# Designing an antibody Fv against a YDG domain-containing protein

The target is a YDG domain-containing protein from Polynucleobacter paneuropaeus.

Target sequence: TLTVTGSTAVDKVYDGSLTVTISGGSLVGVVGTDDVSLNQAGNFSQTNVGLNLVVTAANTLSGAAAGNYTITQPTDLTASITPK

Starting Fv, numbered sequentially along each chain: VH: EVKLHQSGAELVNPGASVKISCKAPGYTSSSYVIEWVKQRPGHGLEWIGEIRMYNLETNYNEKFKDKATFTADTSSNTAYMQLSSLTSDDSAVYYCAKGPRIYWGQGTTVTVSS VL: DIELTQSPSSMYASLGERVTITCKASQDIHDNLNWFQQKPGKSPKTLIYHTDNLLDGVPSRFSGSGSGQDYSLIISSLEFEDMGIYYCLQNLELPLTFGGGTKLELK

Predicted structure:
């Protein structure tokens, strides 16, 4: 199982969607030089404006070796939605 | 289960400063916020401010901007709040809390001798 | 600043009784309302975030509801261990603000 370190969820201005940009994450636990890459994704639990909201990570793996791994999602992610 | 560990109780003289620490568990993402809260009998709960751990951005309640200063050591997942120019009004229990689901530290009692 | 007004400020209730505690905001806070419990001499314990989401480990007898300016914490069947003070907290805008608390005592 791989873990992800350094993830940052990015604040956004209200746009009516649940989507959030997650960046900066790095895989931990990759064996040797295996070809596995992190695809960062996540969602807010709400579309409404609010501060320091829960962001649920939904990262995926890609690459030739990706099928040999599972991923543990980061759980501390937070970001804000500000008024348009 | 998230456990925040705050530094121990402080007994201090008027006019002094005190620095309270709040340590989050290891392996925690840096994308979290530490809130600081004051509790006194008869005054309820007051938000002092916050520090965003990934970039050390701070927001202070205007009421406390000249009283509290937030810093952090990201390598140890530890946030700090320094309280300056202490008076009897600063005697309280101080909490840190970790967002977004709001997990609380055990509290740090500061007593300013009169 | 957004003001949160809790009602009642204190109350007595019997074991097994349904308890409702309210929190009224001075403006629409768009479901950005959290509830926590504090027992004497202990640190707060968060029960609910974003109006109606229970934290892991919180008994299912606790629930939250509301919208706009009006929010409620509900205990469906009061247990002995539920004594304490309940607070609401808004996270729509800075400064973050708390309700004044509701002290819950057993009859």
């Amino acid at each position: 199982t791989l873990t992800v370190t350094g993830s940052t969820a990015v604040d956004k201005v209200y746009d009516g969607s649940l989507t959030v940009t997650i960046s900066g994450g790095s895989l931990v636990g990759v064996v040797g030089t295996d070809d596995v890459s992190l695809n960062q994704a996540g969602n807010f639990s709400q579309t409404n404006v609010g501060l320091n909201l829960v962001v649920t990570a939904a990262n995926t793996l890609s690459g030739a070796a990706a099928g040999n791994y599972t991923i543990t999602q980061p759980t501390d992610l937070t970001a804000s939605i500000t008024p348009k | 289960e998230v456990k925040l560990h705050q530094s121990g109780a402080e007994l201090v003289n008027p006019g002094a400063s005190v620095k309270i620490s709040c340590k989050a568990p290891g392996y925690t993402s840096s994308s979290y916020v530490i809130e600081w809260v004051k509790q006194r009998p008869g005054h309820g709960l007051e938000w002092i401010g916050e520090i965003r751990m990934y970039n050390l951005e701070t927001n202070y309640n205007e009421k406390f901007k000249d009283k509290a200063t937030f810093t952090a050591d990201t390598s140890s997942n530890t946030a700090y709040m320094q309280l300056s120019s202490l008076t009897s009004d600063d005697s309280a229990v101080y909490y840190c809390a970790k967002g977004p689901r709001i997990y609380w530290g055990q509290g740090t009692t500061v007593t300013v001798s009169s | 600043d957004i003001e949160l007004t809790q009602s009642p400020s204190s109350m007595y209730a019997s074991l097994g009784e349904r308890v409702t505690i309210t929190c009224k905001a001075s403006q629409d806070i768009h479901d950005n309302l959290n509830w926590f419990q504090q027992k004497p001499g202990k640190s707060p314990k968060t029960l609910i975030y974003h109006t109606d989401n229970l934290l892991d480990g919180v008994p299912s007898r606790f629930s939250g509801s509301g919208s706009g300016q009006d929010y409620s914490l509900i205990i469906s069947s009061l247990e002995f261990e539920d004594m304490g003070i309940y607070y609401c907290l808004q996270n729509l805008e800075l400064p973050l603000t708390f309700g004044g608390g509701t002290k819950l005592e057993l009859k």

Structures and outcomes alike are computed predictions, with no lab measurement behind them.

## The VL loops and their VH neighbors

Problem: VL H30 rests against target N48. What does the mutation H30Q do?

Solution: Predicted binding is essentially unchanged, so the starting design remains the baseline. Glutamine only grazes target N48 and V49, which suggests that histidine supplies nothing essential here.

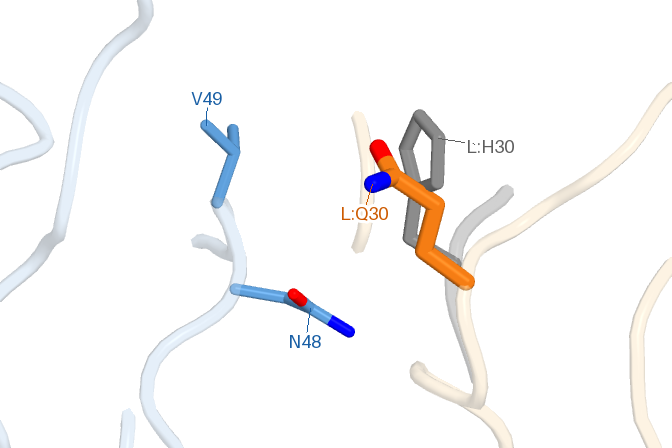
VL H30Q beside target N48 and V49, with the old side chain gray, the new one orange and target residues blue. The close-ups each come from a single predicted structure, whose polar contacts are dashed; some don't hold up in repeat predictions, and the text doesn't count them.

Problem: VL N91 hydrogen-bonds to the backbone of target L51 through both its own backbone and its side chain. How does N91F fare?

Solution: It is predicted to impair binding and is dropped. Phenylalanine keeps the backbone pairing and packs against target L53, but its ring cannot make the side-chain hydrogen bond. The added packing apparently does not repay that loss.

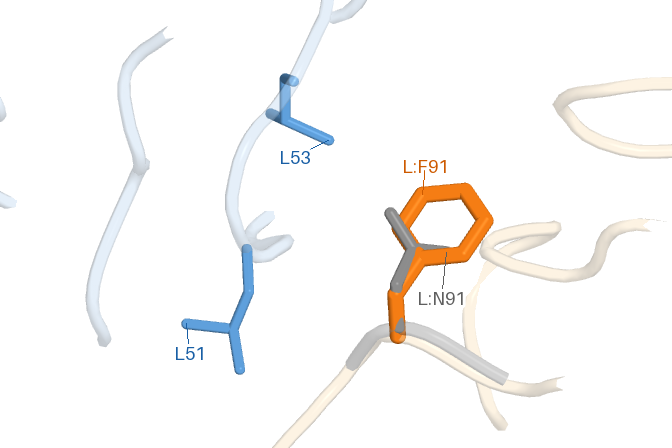
VL N91F with target L51 and L53.

Problem: VH Y32 brushes target D76 and T78, while VH P100 sits against target V54 and T78. What follows from Y32R with P100I?

Solution: The predicted effect is negative, and the baseline stays. Neither new residue holds a steady contact, and VH S31 loses its backbone hydrogen bond to target T78. Losing proline's compact ring may disturb the fit, though the arginine could also be responsible.

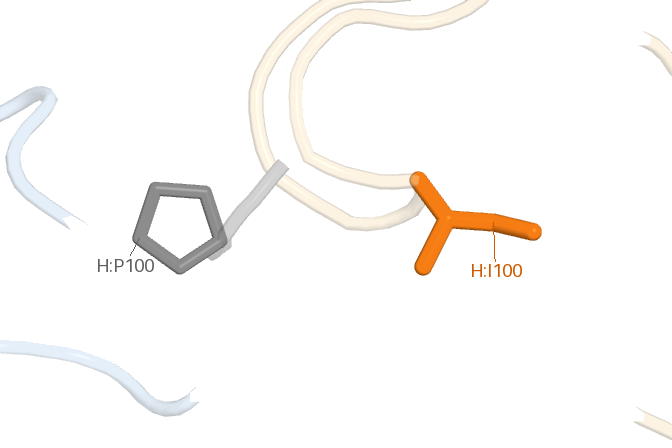
VH P100I, with the old binder laid onto the new pose and no target residue near enough to draw.

Problem: VL H30 lies against target N48, and VL L94 against target L51. What happens with H30L and L94Y together?

Solution: The pair is predicted to improve binding and enters the baseline. VL L30 still packs on target N48 and adds a hydrogen bond to it through its own backbone, while VL Y94 keeps the contact with target L51. Leucine may seat its loop better, but this trial cannot separate the two mutations.

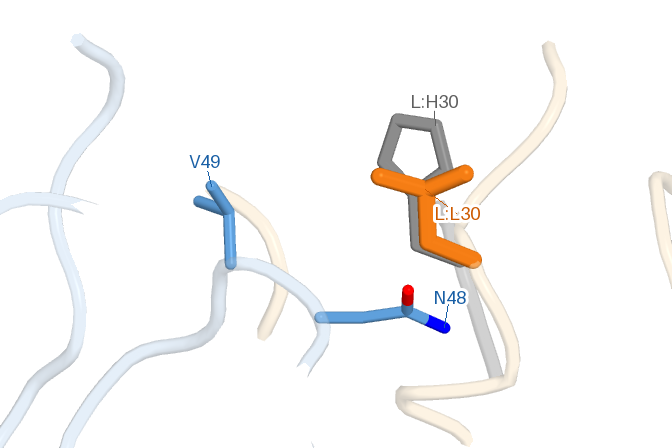
VL H30L with target N48 and V49.

Problem: VL L30 now packs and hydrogen-bonds with target N48, which VL D31 only skims. Do L30I and D31T change anything?

Solution: They are predicted to be tolerated, without a gain, and are not kept. Isoleucine preserves the packing but not the hydrogen bond, threonine makes no lasting contact, and VL N32 loses its bond to target Q46. Those polar contacts seem dispensable.

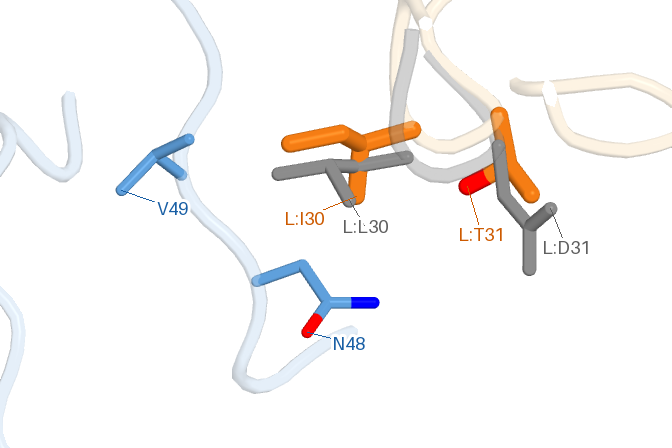
VL L30I and D31T near target N48 and V49.

## Around CDR-H1 and the VL contacts

Problem: VH S30 lightly touches target S7, and VH G99 is in marginal contact with target D76. What is the effect of S30T with G99S?

Solution: The predicted effect is positive, and both are carried forward. VH T30 has no steady contact, but VH S99 packs on target N52. VH S31, V33 and R101 gain packing on target L77, N52 and V54 respectively, although VH S31 gives up a hydrogen bond to the target A9 backbone. Serine may fill a small gap and stiffen its loop, but neither mutation is tested alone.

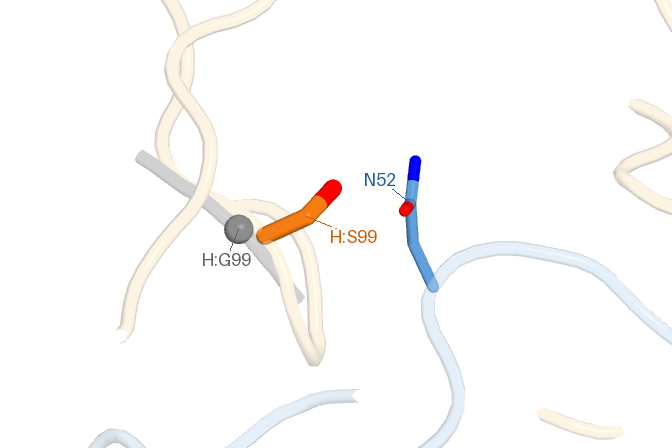
VH G99S next to target N52.

Problem: VH V33 leans on target N52, and VL N91 hydrogen-bonds to the target L51 backbone. What do V33N and N91M bring?

Solution: This combination is predicted to be damaging and is set aside. VH N33 hydrogen-bonds to target N52, and VL M91 packs on the same residue. Like phenylalanine, methionine keeps the backbone pairing with target L51 but lacks the side-chain bond. That shared loss is a plausible cause, though V33N may contribute.

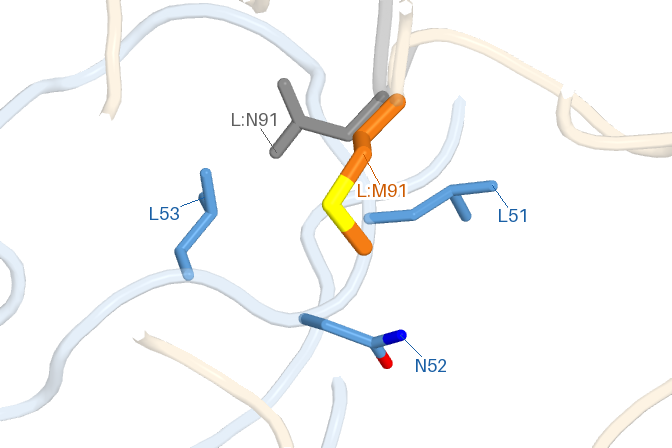
VL N91M with target L51, N52 and L53.

Problem: VH Y32 makes only glancing contact with target D76 and T78. How does Y32H compare?

Solution: The predicted effect is neutral, so tyrosine stays. Histidine skims the same residues, and VH R52 picks up a hydrogen bond to target S80. With so little contact at stake, a smaller ring seems to serve equally well.

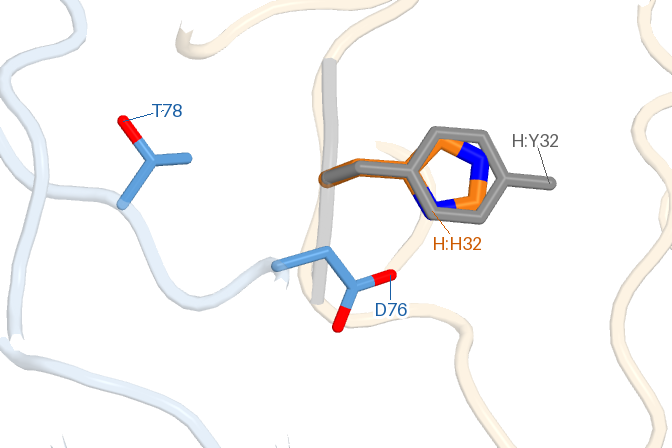
VH Y32H near target D76 and T78.

Problem: VL L30 packs against target N48 in the current baseline. What does L30F do?

Solution: Predicted binding holds level, and leucine is retained. Phenylalanine covers both target N48 and V49 to no evident benefit. This position appears to accept hydrophobic side chains of several shapes.

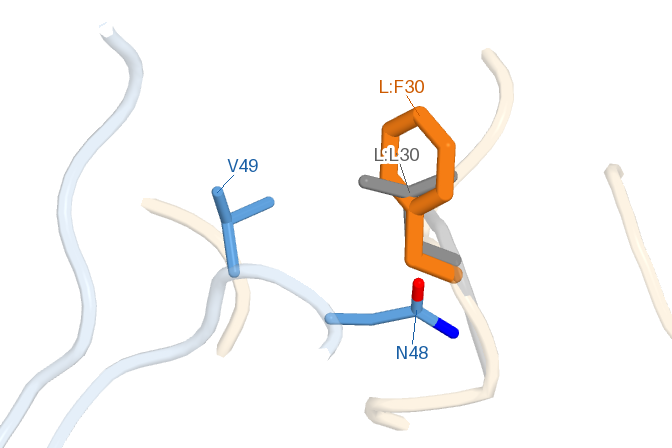
VL L30F with target N48 and V49.

Problem: VH S29 just reaches target D76. What comes of S29D?

Solution: The mutation is predicted to be tolerated but no better, and it is not adopted. Aspartate hydrogen-bonds to the backbone of target G6, and VH R52 again bonds to target S80. A peripheral hydrogen bond may add little because it replaces bonds to water.

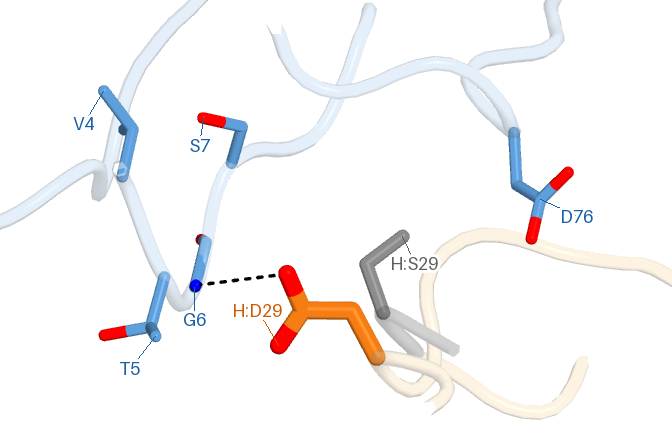
VH S29D with target V4, T5, G6, S7 and D76.

Problem: VL Y94 rests on target L51. What happens when Y94L restores the starting residue?

Solution: There is no appreciable predicted effect, and the baseline keeps tyrosine. Leucine packs on target L51 too, so either greasy surface seems adequate. This points to VL H30L as the likelier source of the earlier paired gain, although the VH has changed since then.

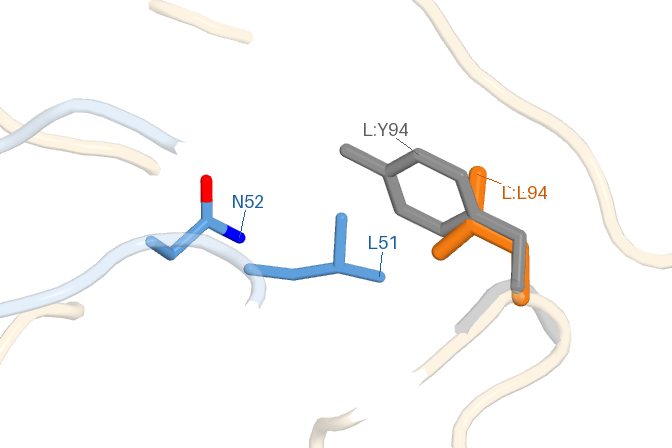
VL Y94L beside target L51 and N52.

## CDR-H2 and CDR-H3

Problem: VH S29 grazes target D76, and VH R52 forms a salt bridge with target D11. How do S29I and R52W fare?

Solution: They are predicted to impair binding severely and are discarded. Isoleucine finds no stable contact. Tryptophan packs on target T78 and A79, but the salt bridge is gone, as is the packing of VH V33 on target N52. A bulky neutral ring probably cannot replace a charge partner for target D11, though S29I may share the blame.

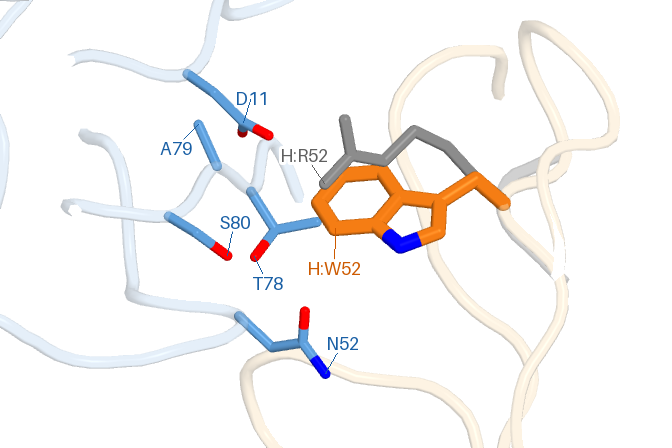
VH R52W with target D11, N52, T78, A79 and S80.

Problem: VH R52 pairs with target D11, and VH R101 lies against target V54. What is the effect of R52N with R101S?

Solution: The predicted effect is negative, leaving the baseline as it is. The asparagine has no steady contact, while the serine hydrogen-bonds to target D76 in place of the packing on target V54. Losing the salt bridge again accompanies a decline. However, two positive charges leave an acidic patch at once, and either could matter.

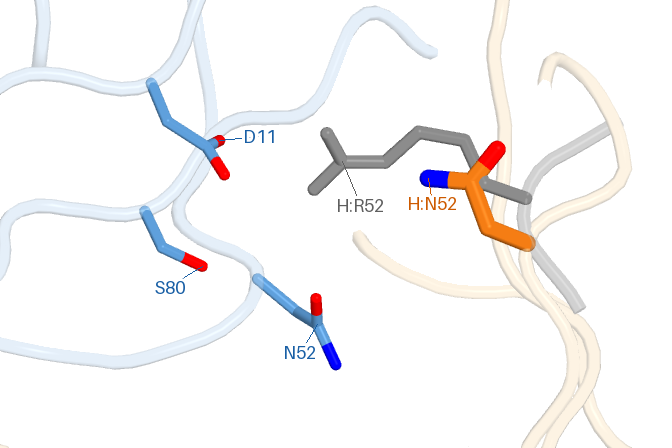
VH R52N with target D11, N52 and S80.

Problem: VH L56 has no steady contact with the target. What does L56R do?

Solution: It is predicted to be advantageous and joins the baseline. Arginine makes no steady contact either, and VL H50 loses a hydrogen bond to target Q46, so the contacts do not explain the gain. A longer-range attraction to the acidic target is possible, but only a guess.

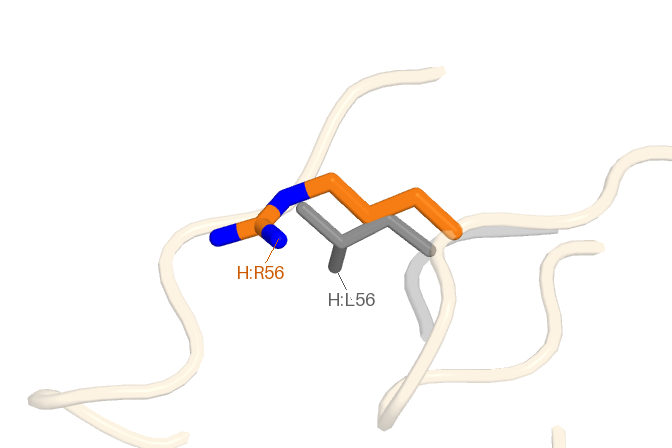
VH L56R, with no target residue close enough to be drawn.

Problem: VH P100 now nestles against target V54, D76, L77 and T78. How does P100S compare?

Solution: Predicted binding is impaired, so proline stays. Serine hydrogen-bonds to the target N52 backbone, and VH S99 gains contacts with target D76. However, proline's broad packing disappears, along with the bond from VH E35 to target N52. The site seems to favor a compact, rigid, nonpolar ring, which would also fit the P100I trial.

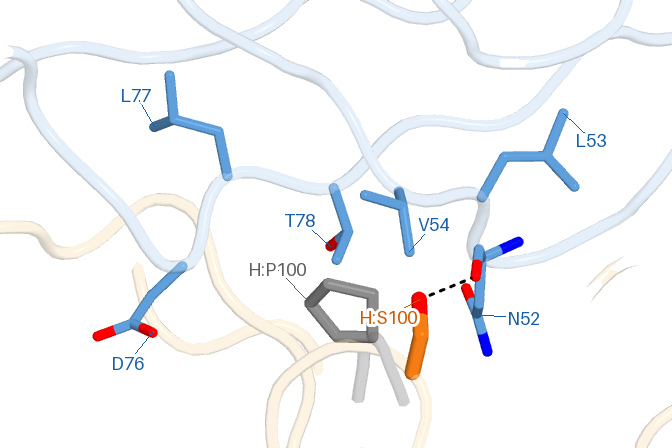
VH P100S among target N52, L53, V54, D76, L77 and T78.

Problem: VH P100 packs against target V54, D76, L77 and T78, while VL E93 only brushes target L51. What follows from P100K with E93I?

Solution: The predicted effect is strongly negative, and neither is kept. Lysine holds no steady contact, isoleucine still only brushes target L51, and VH R101 loses a salt bridge to target D76. VL N32 and H50 regain hydrogen bonds to target Q46, without rescuing the design. A long, charged side chain probably fits the proline's niche poorly, though E93I is not tested separately.

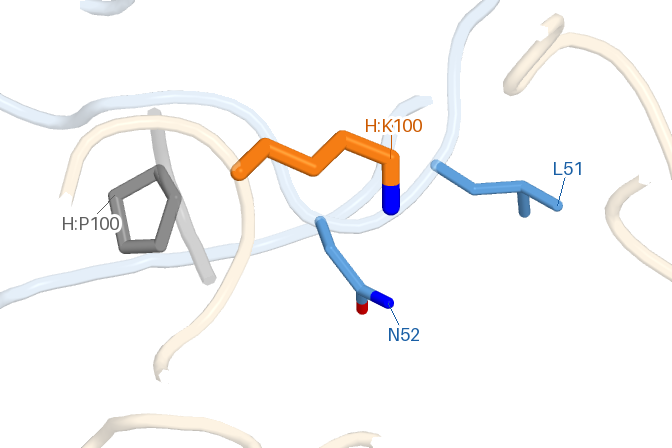
VH P100K with target L51 and N52, the old binder laid onto the new pose.

## The whole interface

The best design carries VH S30T, L56R and G99S with VL H30L and L94Y. It is predicted to bind far better than the starting Fv, with a confidently modelled interface.

Final sequence: VH: EVKLHQSGAELVNPGASVKISCKAPGYTSTSYVIEWVKQRPGHGLEWIGEIRMYNRETNYNEKFKDKATFTADTSSNTAYMQLSSLTSDDSAVYYCAKSPRIYWGQGTTVTVSS VL: DIELTQSPSSMYASLGERVTITCKASQDILDNLNWFQQKPGKSPKTLIYHTDNLLDGVPSRFSGSGSGQDYSLIISSLEFEDMGIYYCLQNLEYPLTFGGGTKLELK

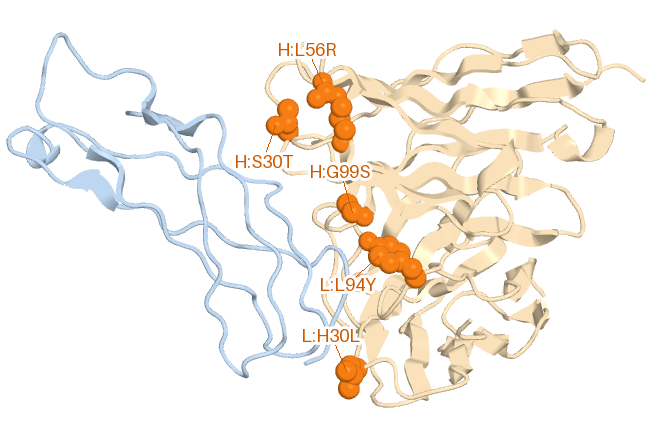
The final complex, with the target pale blue, the binder pale orange and side chains that differ from the start as orange spheres.

The predictions favor proline at VH 100, against target V54 and D76 to T78, and asparagine at VL 91, whose side chain bonds to the target L51 backbone. Single mutations support both. They also favor positive partners for the target's aspartates: VH R52 for D11, and VH K98 and R101 for D76. The evidence for the arginines comes from paired mutations, and VH K98 is untested. So are VH E35 and E50, which hydrogen-bond to target N52 while VH V33 packs on it.

At the edges, the predictions accept varied hydrophobic side chains at VL 30 and 94. They favor arginine at VH 56, for unclear reasons, and serine at VH 99 together with threonine at VH 30. They argue against trading the VL N91 hydrogen bond or the VH R52 salt bridge for hydrophobic bulk, and against giving up the VH P100 ring for a polar or longer side chain.